The target is the tRNA acetyltransferase TAN1 from Thermococcaceae, possibly a single domain of it.

Target sequence: MVVLIVTCPPGREGDAILELEWALDRVRVRGTDWRGLLVVESSLPKSEAIERLKRFETQAIQRVVPLDLIVQASPEGIEAAALELMRDKTGTFAVRARVRGNKKLKGMELERKIGGAIVRAYGLRVNLTDPDWTLAIEVLGKKAGVGVLGRGEVLKFEVAD

Starting minibinder: SERERLLGRVAEDLVAGASAEDFLRRYKGRFTPMDVLRFLDRNGFPKEDIFSLSRRFKAAQRQ

Every structure and every shift in binding described here is computed, not measured.

## Design 1

The starting binder, the first template, receives M34→R + F51→R. Its M34 lies against target D15, E19 and W22, and its F51 against target W22, A23 and F56. Predicted binding deteriorates sharply. No reliable complex emerges, perhaps because charged side chains replace nonpolar ones on both contacting helices.

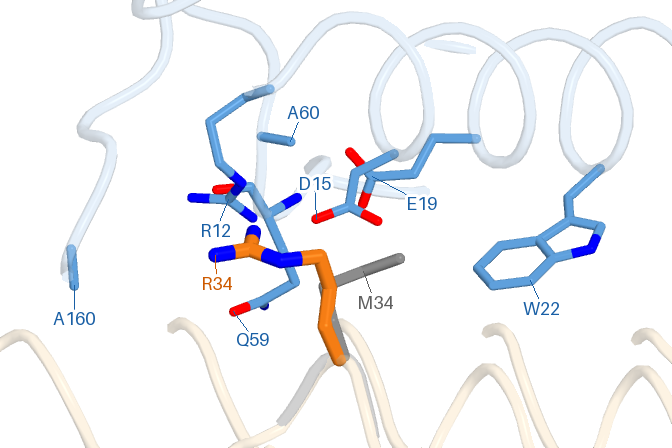
M34→R overlaid on the template's pose near target D15, E19 and W22, with the old side chain gray, the new one orange and target residues blue. The close-ups each come from a single predicted structure, whose polar contacts are dashed; the text counts only contacts that most of the models share.

## Design 2

In R38→K + F51→W + F57→Y, binder R38 starts out salt-bridged to target D15, F51 sits in its nonpolar patch, and F57 grazes target Q59. The variant is predicted to bind about equally, so the template stays. K38 keeps the bridge, and W51 rests on target A23, R52, R55 and F56 while hydrogen-bonding to the W22 backbone. Binder S54 loses its hydrogen bonds to target Q59, so gains and losses may cancel.

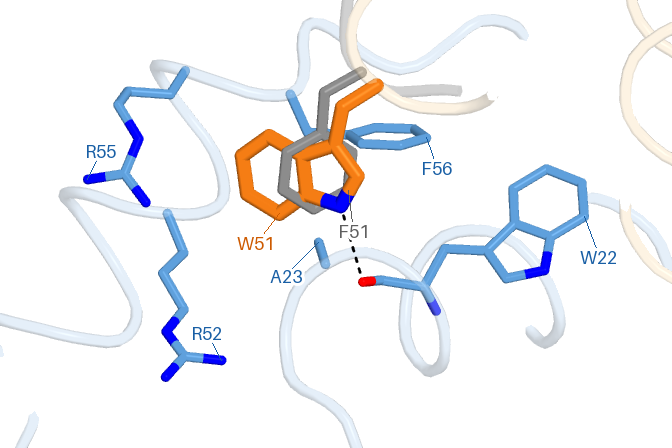
F51→W among target W22, A23, R52, R55 and F56.

## Design 3

The changes are R9→E + P33→V + R55→V. Binder R9 has no lasting contact, P33 touches target Q59, and R55 meets the target's own R55, hydrogen-bonding to its backbone. Predicted binding is enhanced, and this becomes the template. V33 still touches Q59, V55 leans on target R55, and binder E48 gains a salt bridge to target R52. Relief of repulsion between the arginines is a plausible cause, though no change is isolated.

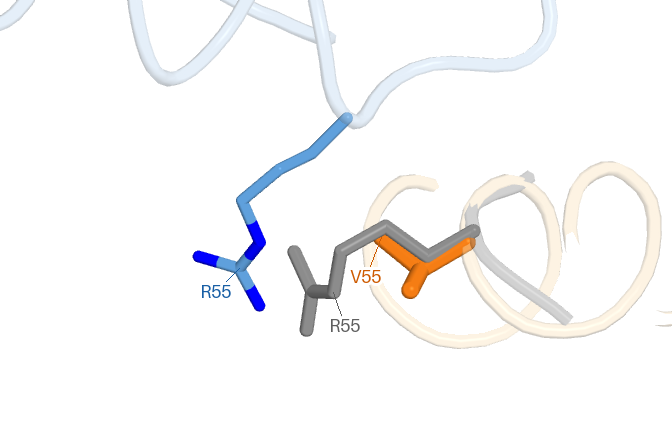
R55→V beside target R55, with the old binder overlaid on the new pose.

## Design 4

L6→E + V33→L alters a binder leucine away from the interface and the valine against target Q59. In a word, the prediction is better, and both changes carry forward. L33 reaches target E57 as well as Q59, although binder E48 loses its new bridge. The wider packing may help, but so may E6, despite making no contact.

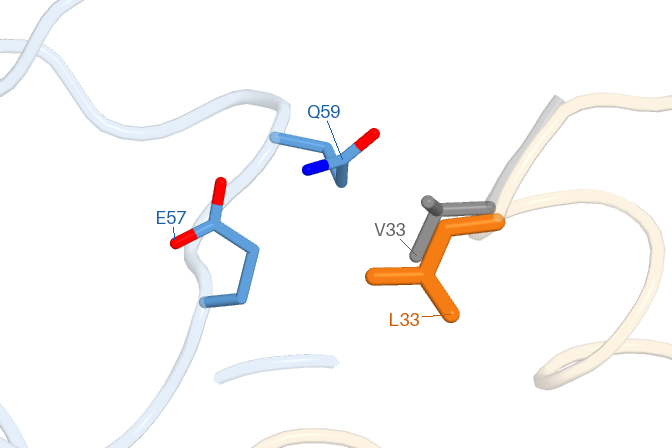
V33→L beside target E57 and Q59.

## Design 5

Next is I50→V + F51→Y + V55→D, all on the binder's fourth helix. I50 touches target W22, F51 touches A23, R52, R55 and F56, and V55 touches R55. This sequence is predicted to bind far more loosely, with no dependable pose. A shorter side chain and added polarity may together spoil the helix's nonpolar face.

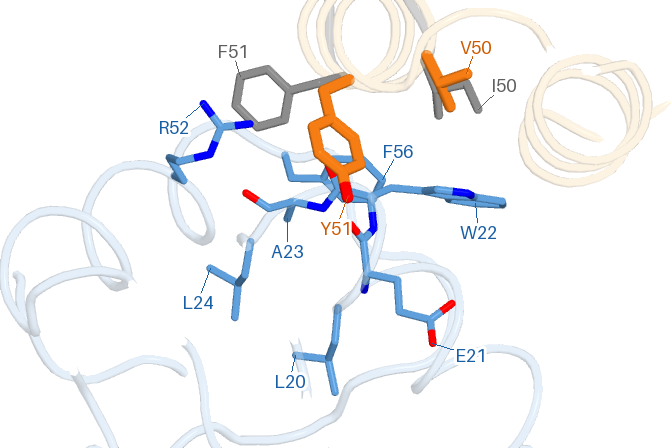
F51→Y and I50→V overlaid on the template's pose near target W22, A23, R52 and F56.

## Design 6

In M34→H + D41→W, binder M34 initially spans target D15, L18, E19, W22 and Q59, while D41 hydrogen-bonds to W22. Modelled binding deteriorates, and the template stands. H34 hydrogen-bonds to D15 and E19 but leaves L18, and W41 touches W22 without the hydrogen bond. Polar bonds to exposed carboxylates compete with water and may not repay these losses.

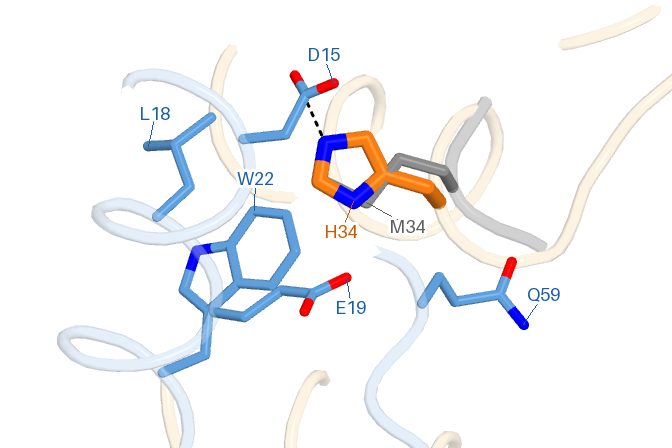
M34→H among target D15, L18, E19, W22 and Q59.

## Design 7

The pair is L33→Q + K47→R. Binder L33 rests on target E57 and Q59, while K47 lies along W22, hydrogen-bonds to the L24 backbone and salt-bridges D25. The variant is expected to bind much worse. Q33 hydrogen-bonds to Q59 but leaves E57, and R47 keeps the bridge but moves from W22 and L24 toward E21. Preserving a charge, it seems, need not preserve the fit.

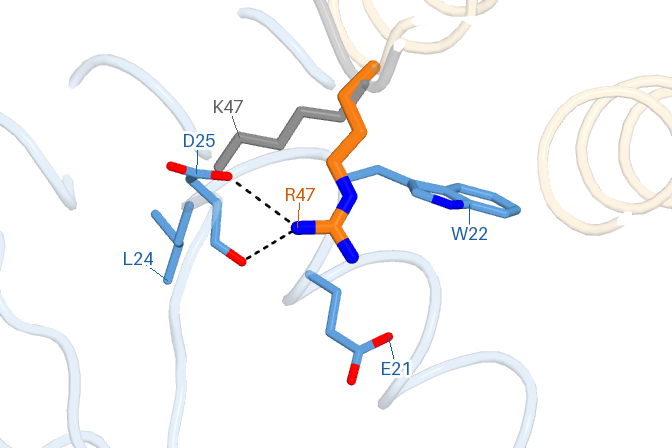
K47→R near target E21, W22, L24 and D25.

## Design 8

M34→H + I50→F replaces two binder residues that flank target W22. Predicted binding is greatly reduced. H34 hydrogen-bonds to target E19 and again leaves L18. F50 still touches W22, but binder D41 no longer packs there and L33 slips off target Q59. Histidine features in both this loss and design 6, which casts suspicion on it, though the bulkier F50 may also disturb the fit.

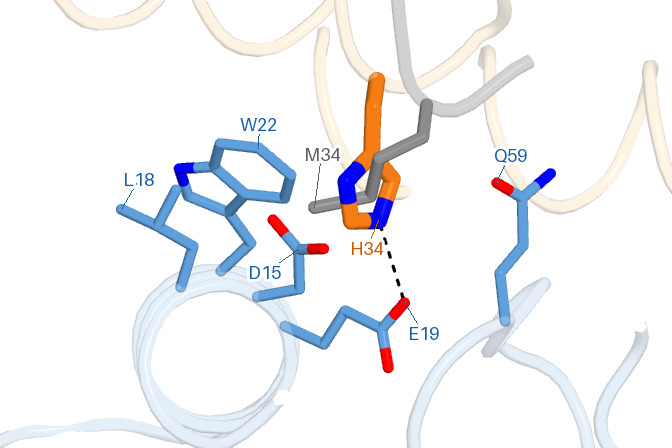
M34→H with target D15, L18, E19, W22 and Q59.

## Design 9

The changes M34→R + R38→L + K58→V involve the binder's methionine on target W22, its arginine bridging D15, and a lysine that hydrogen-bonds to the backbone of target K54 and F56. The computed verdict is much worse, and the binder finds no convincing placement. L38 cannot form a salt bridge, nor V58 side-chain hydrogen bonds, so several anchors presumably go at once.

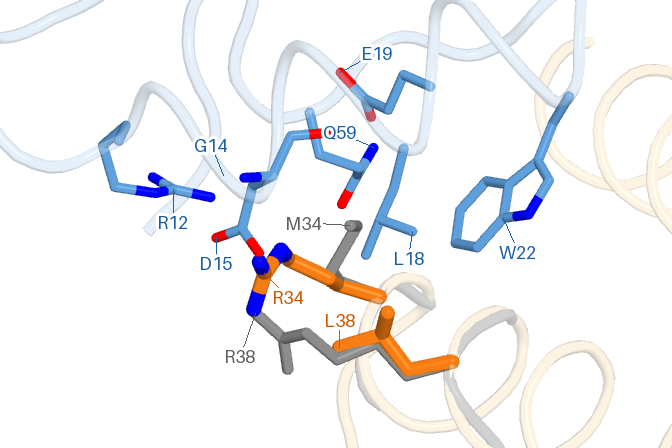
M34→R and R38→L overlaid on the template's pose near target R12, D15, E19 and W22.

## Design 10

In L33→I + R38→K + K47→V, binder L33 touches target E57 and Q59, and R38 and K47 pair with target D15 and D25 respectively. The sequence is expected to bind far more loosely, and its pose is unresolved. K38 is tolerated in design 2, so V47 is the likelier culprit, since it cannot pair with D25.

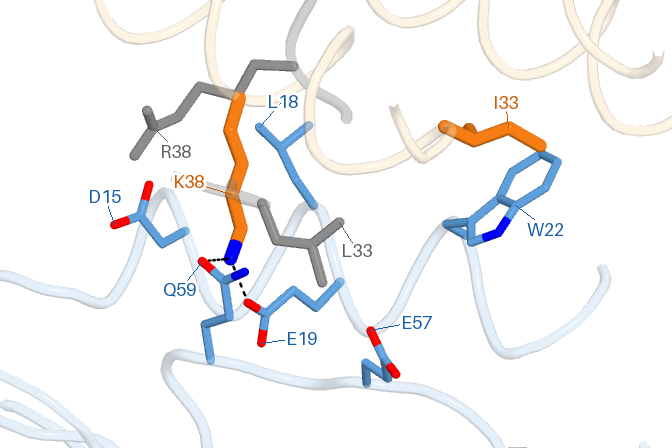
R38→K and L33→I with target D15, L18, E57 and Q59.

## Design 11

D41→V + F51→M + K58→Y alters the binder's hydrogen bond to target W22, its ring against target F56 and its lysine on the target backbone. Predicted binding deteriorates severely. With no trustworthy complex to inspect, the blame cannot be divided among the lost carboxylate, ring and amine.

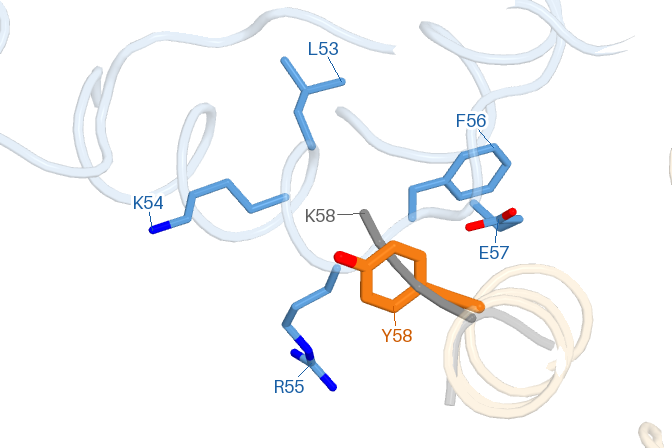
K58→Y overlaid on the template's pose near target K54, R55, F56 and E57.

## Design 12

The changes are L33→V + Q61→L. Binder L33 covers target E57 and Q59, while Q61 only brushes E57. The variant is predicted to bind better and becomes the template. V33 retreats to Q59 alone, and L61 settles against E57, presumably along its nonpolar stem. Since this reverses a change from design 4, leucine has no clear advantage at 33, and L61 may supply the gain.

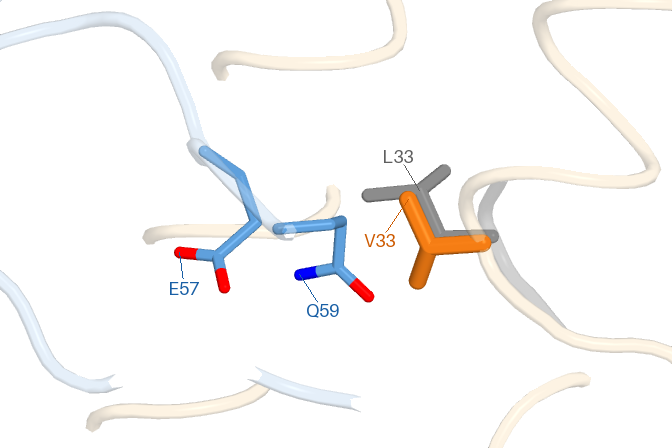
L33→V beside target E57 and Q59.

## Design 13

In R38→H + V55→Y + R62→K, binder R38 bridges target D15, V55 touches target R55, and R62 has no persistent partner. Computed binding is strongly reduced, and the binder adopts a different pose. H38 hydrogen-bonds to target E19, while Y55 and K62 make no lasting contact. Histidine, shorter and mostly uncharged, is probably a poor substitute in the D15 bridge.

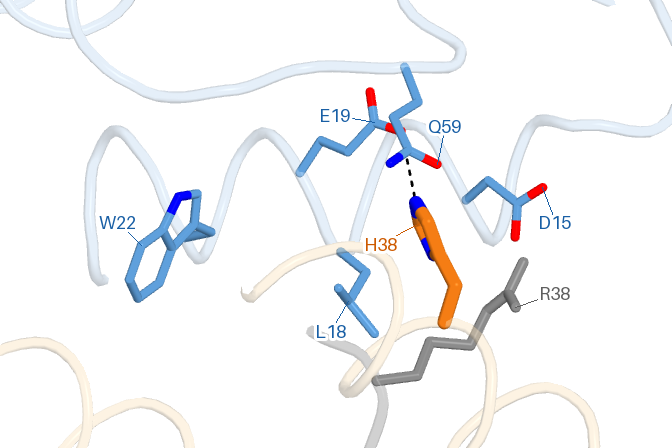
R38→H near target D15, L18 and E19.

## Design 14

V10→L + D22→E falls on the binder's first and second helices, where neither residue engages the target. The prediction, in a word, is neutral, and the template is kept. The new residues also stay clear of the target, as might be expected of conservative changes away from the binding face.

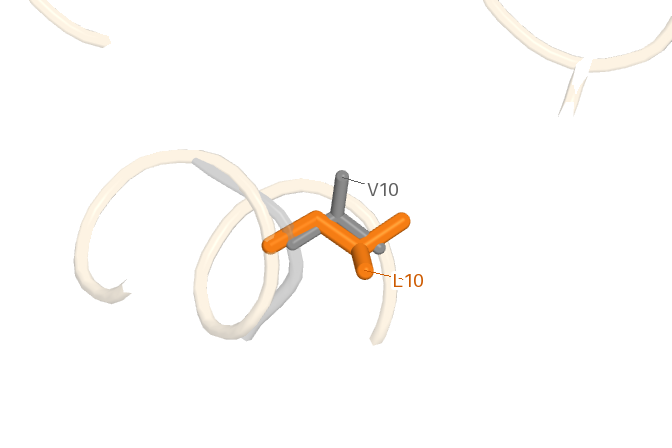
V10→L, with no target residue near enough to draw.

## Design 15

M34→Y + F51→R + K58→R replaces the binder's contacts with target W22, with F56 and with the backbone at K54 and F56. This sequence is predicted to bind much more loosely and yields no credible pose. As in design 1, arginine at 51 would face target R52 and R55, where repulsion is likely, but both designs also lose M34.

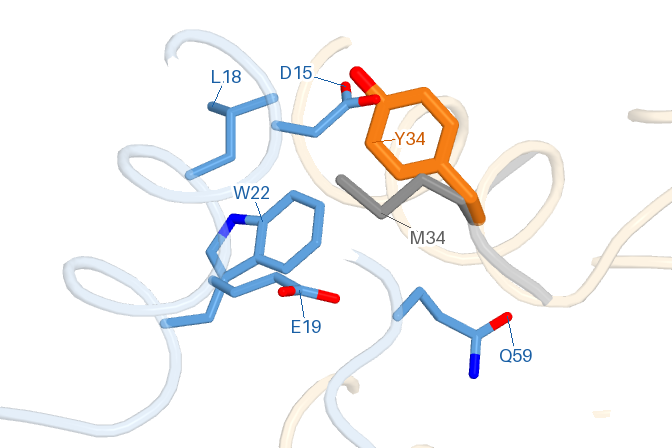
M34→Y overlaid on the template's pose near target D15, L18, E19 and W22.

## Design 16

In V55→R + K58→R, binder V55 rests on target R55, and K58 hydrogen-bonds to the backbone of target K54 and F56. Modelled binding deteriorates markedly, and the pose shifts. Binder R55 again confronts the target's arginine, while R58 bonds instead to the backbone of target T58 and E158. The result fits the repulsion inferred in design 3, though R58 may share the blame.

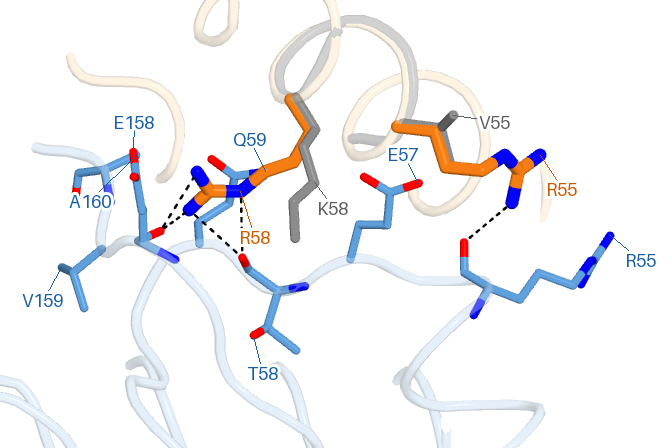
K58→R and V55→R near target R55, E57, T58 and E158, with the old binder overlaid on the new pose.

## Design 17

L37→V + V55→I + L61→V exchanges aliphatic binder residues that touch target W22, R55 and E57 respectively. The variant is predicted to bind far worse, and no well-defined complex forms. Valines may fall short of W22 and E57, and their branching near the backbone suits a helix less well than leucine does.

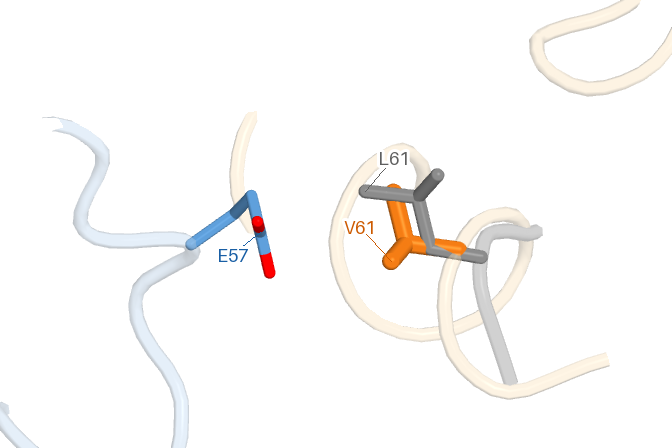
L61→V overlaid on the template's pose beside target E57.

## Design 18

The changes are F45→Y + S52→D + S54→K. Binder F45 and S52 lack lasting contacts, while S54 touches target F56 and hydrogen-bonds to the E57 backbone. Predicted binding is enhanced, and all three are kept. K54 bonds to the backbone of both F56 and E57 and lies against F56 and Q59, while binder T32 and M34 reach target D161. Y45 and D52 make no steady contact, so lysine's longer reach is the likeliest explanation.

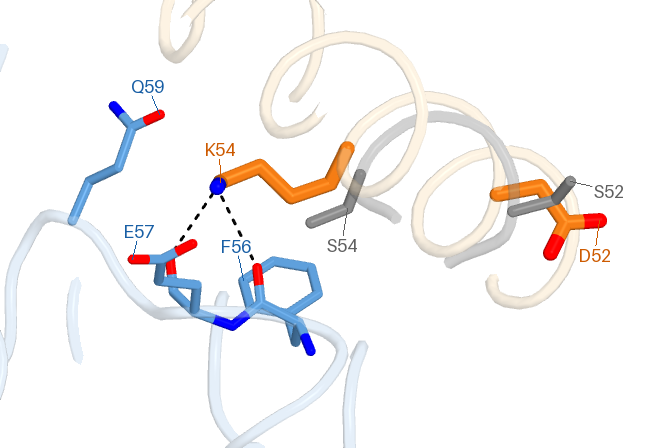
S54→K and S52→D with target F56, E57 and Q59.

## What the target favors

Design 18 is the best overall, with a confidently modelled interface and far better predicted binding than the start. It carries L6→E + R9→E + P33→V + F45→Y + S52→D + S54→K + R55→V + Q61→L.

Final sequence: SERERELGEVAEDLVAGASAEDFLRRYKGRFTVMDVLRFLDRNGYPKEDIFDLKVRFKAALRQ

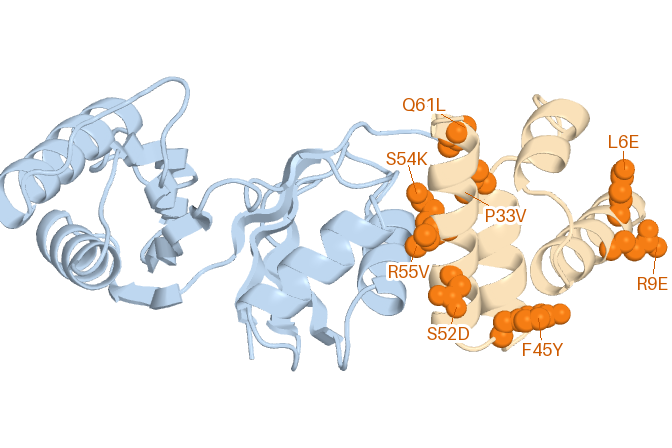
The final complex, with the target pale blue, the binder pale orange and side chains that differ from the start as orange spheres.

The predictions favor a binder that surrounds target W22 with nonpolar M34, L37 and I50, adds a hydrogen bond from D41, and sets an aromatic ring at 51 against target A23 and F56. Around this core they favor long, positive side chains: arginine, or perhaps lysine, at 38 for target D15, lysine at 47 for D25, and lysines at 54 and 58 for the target backbone from K54 to E57. Valine or leucine suits binder position 33, valine suits 55, and leucine appears useful at 61.

They disfavor arginine at binder positions 51 and 55, opposite the target's arginines, as well as replacing M34, shortening the side chains around W22, or giving up the salt bridges. Because the changes always come in groups, each preference at a single position remains an inference.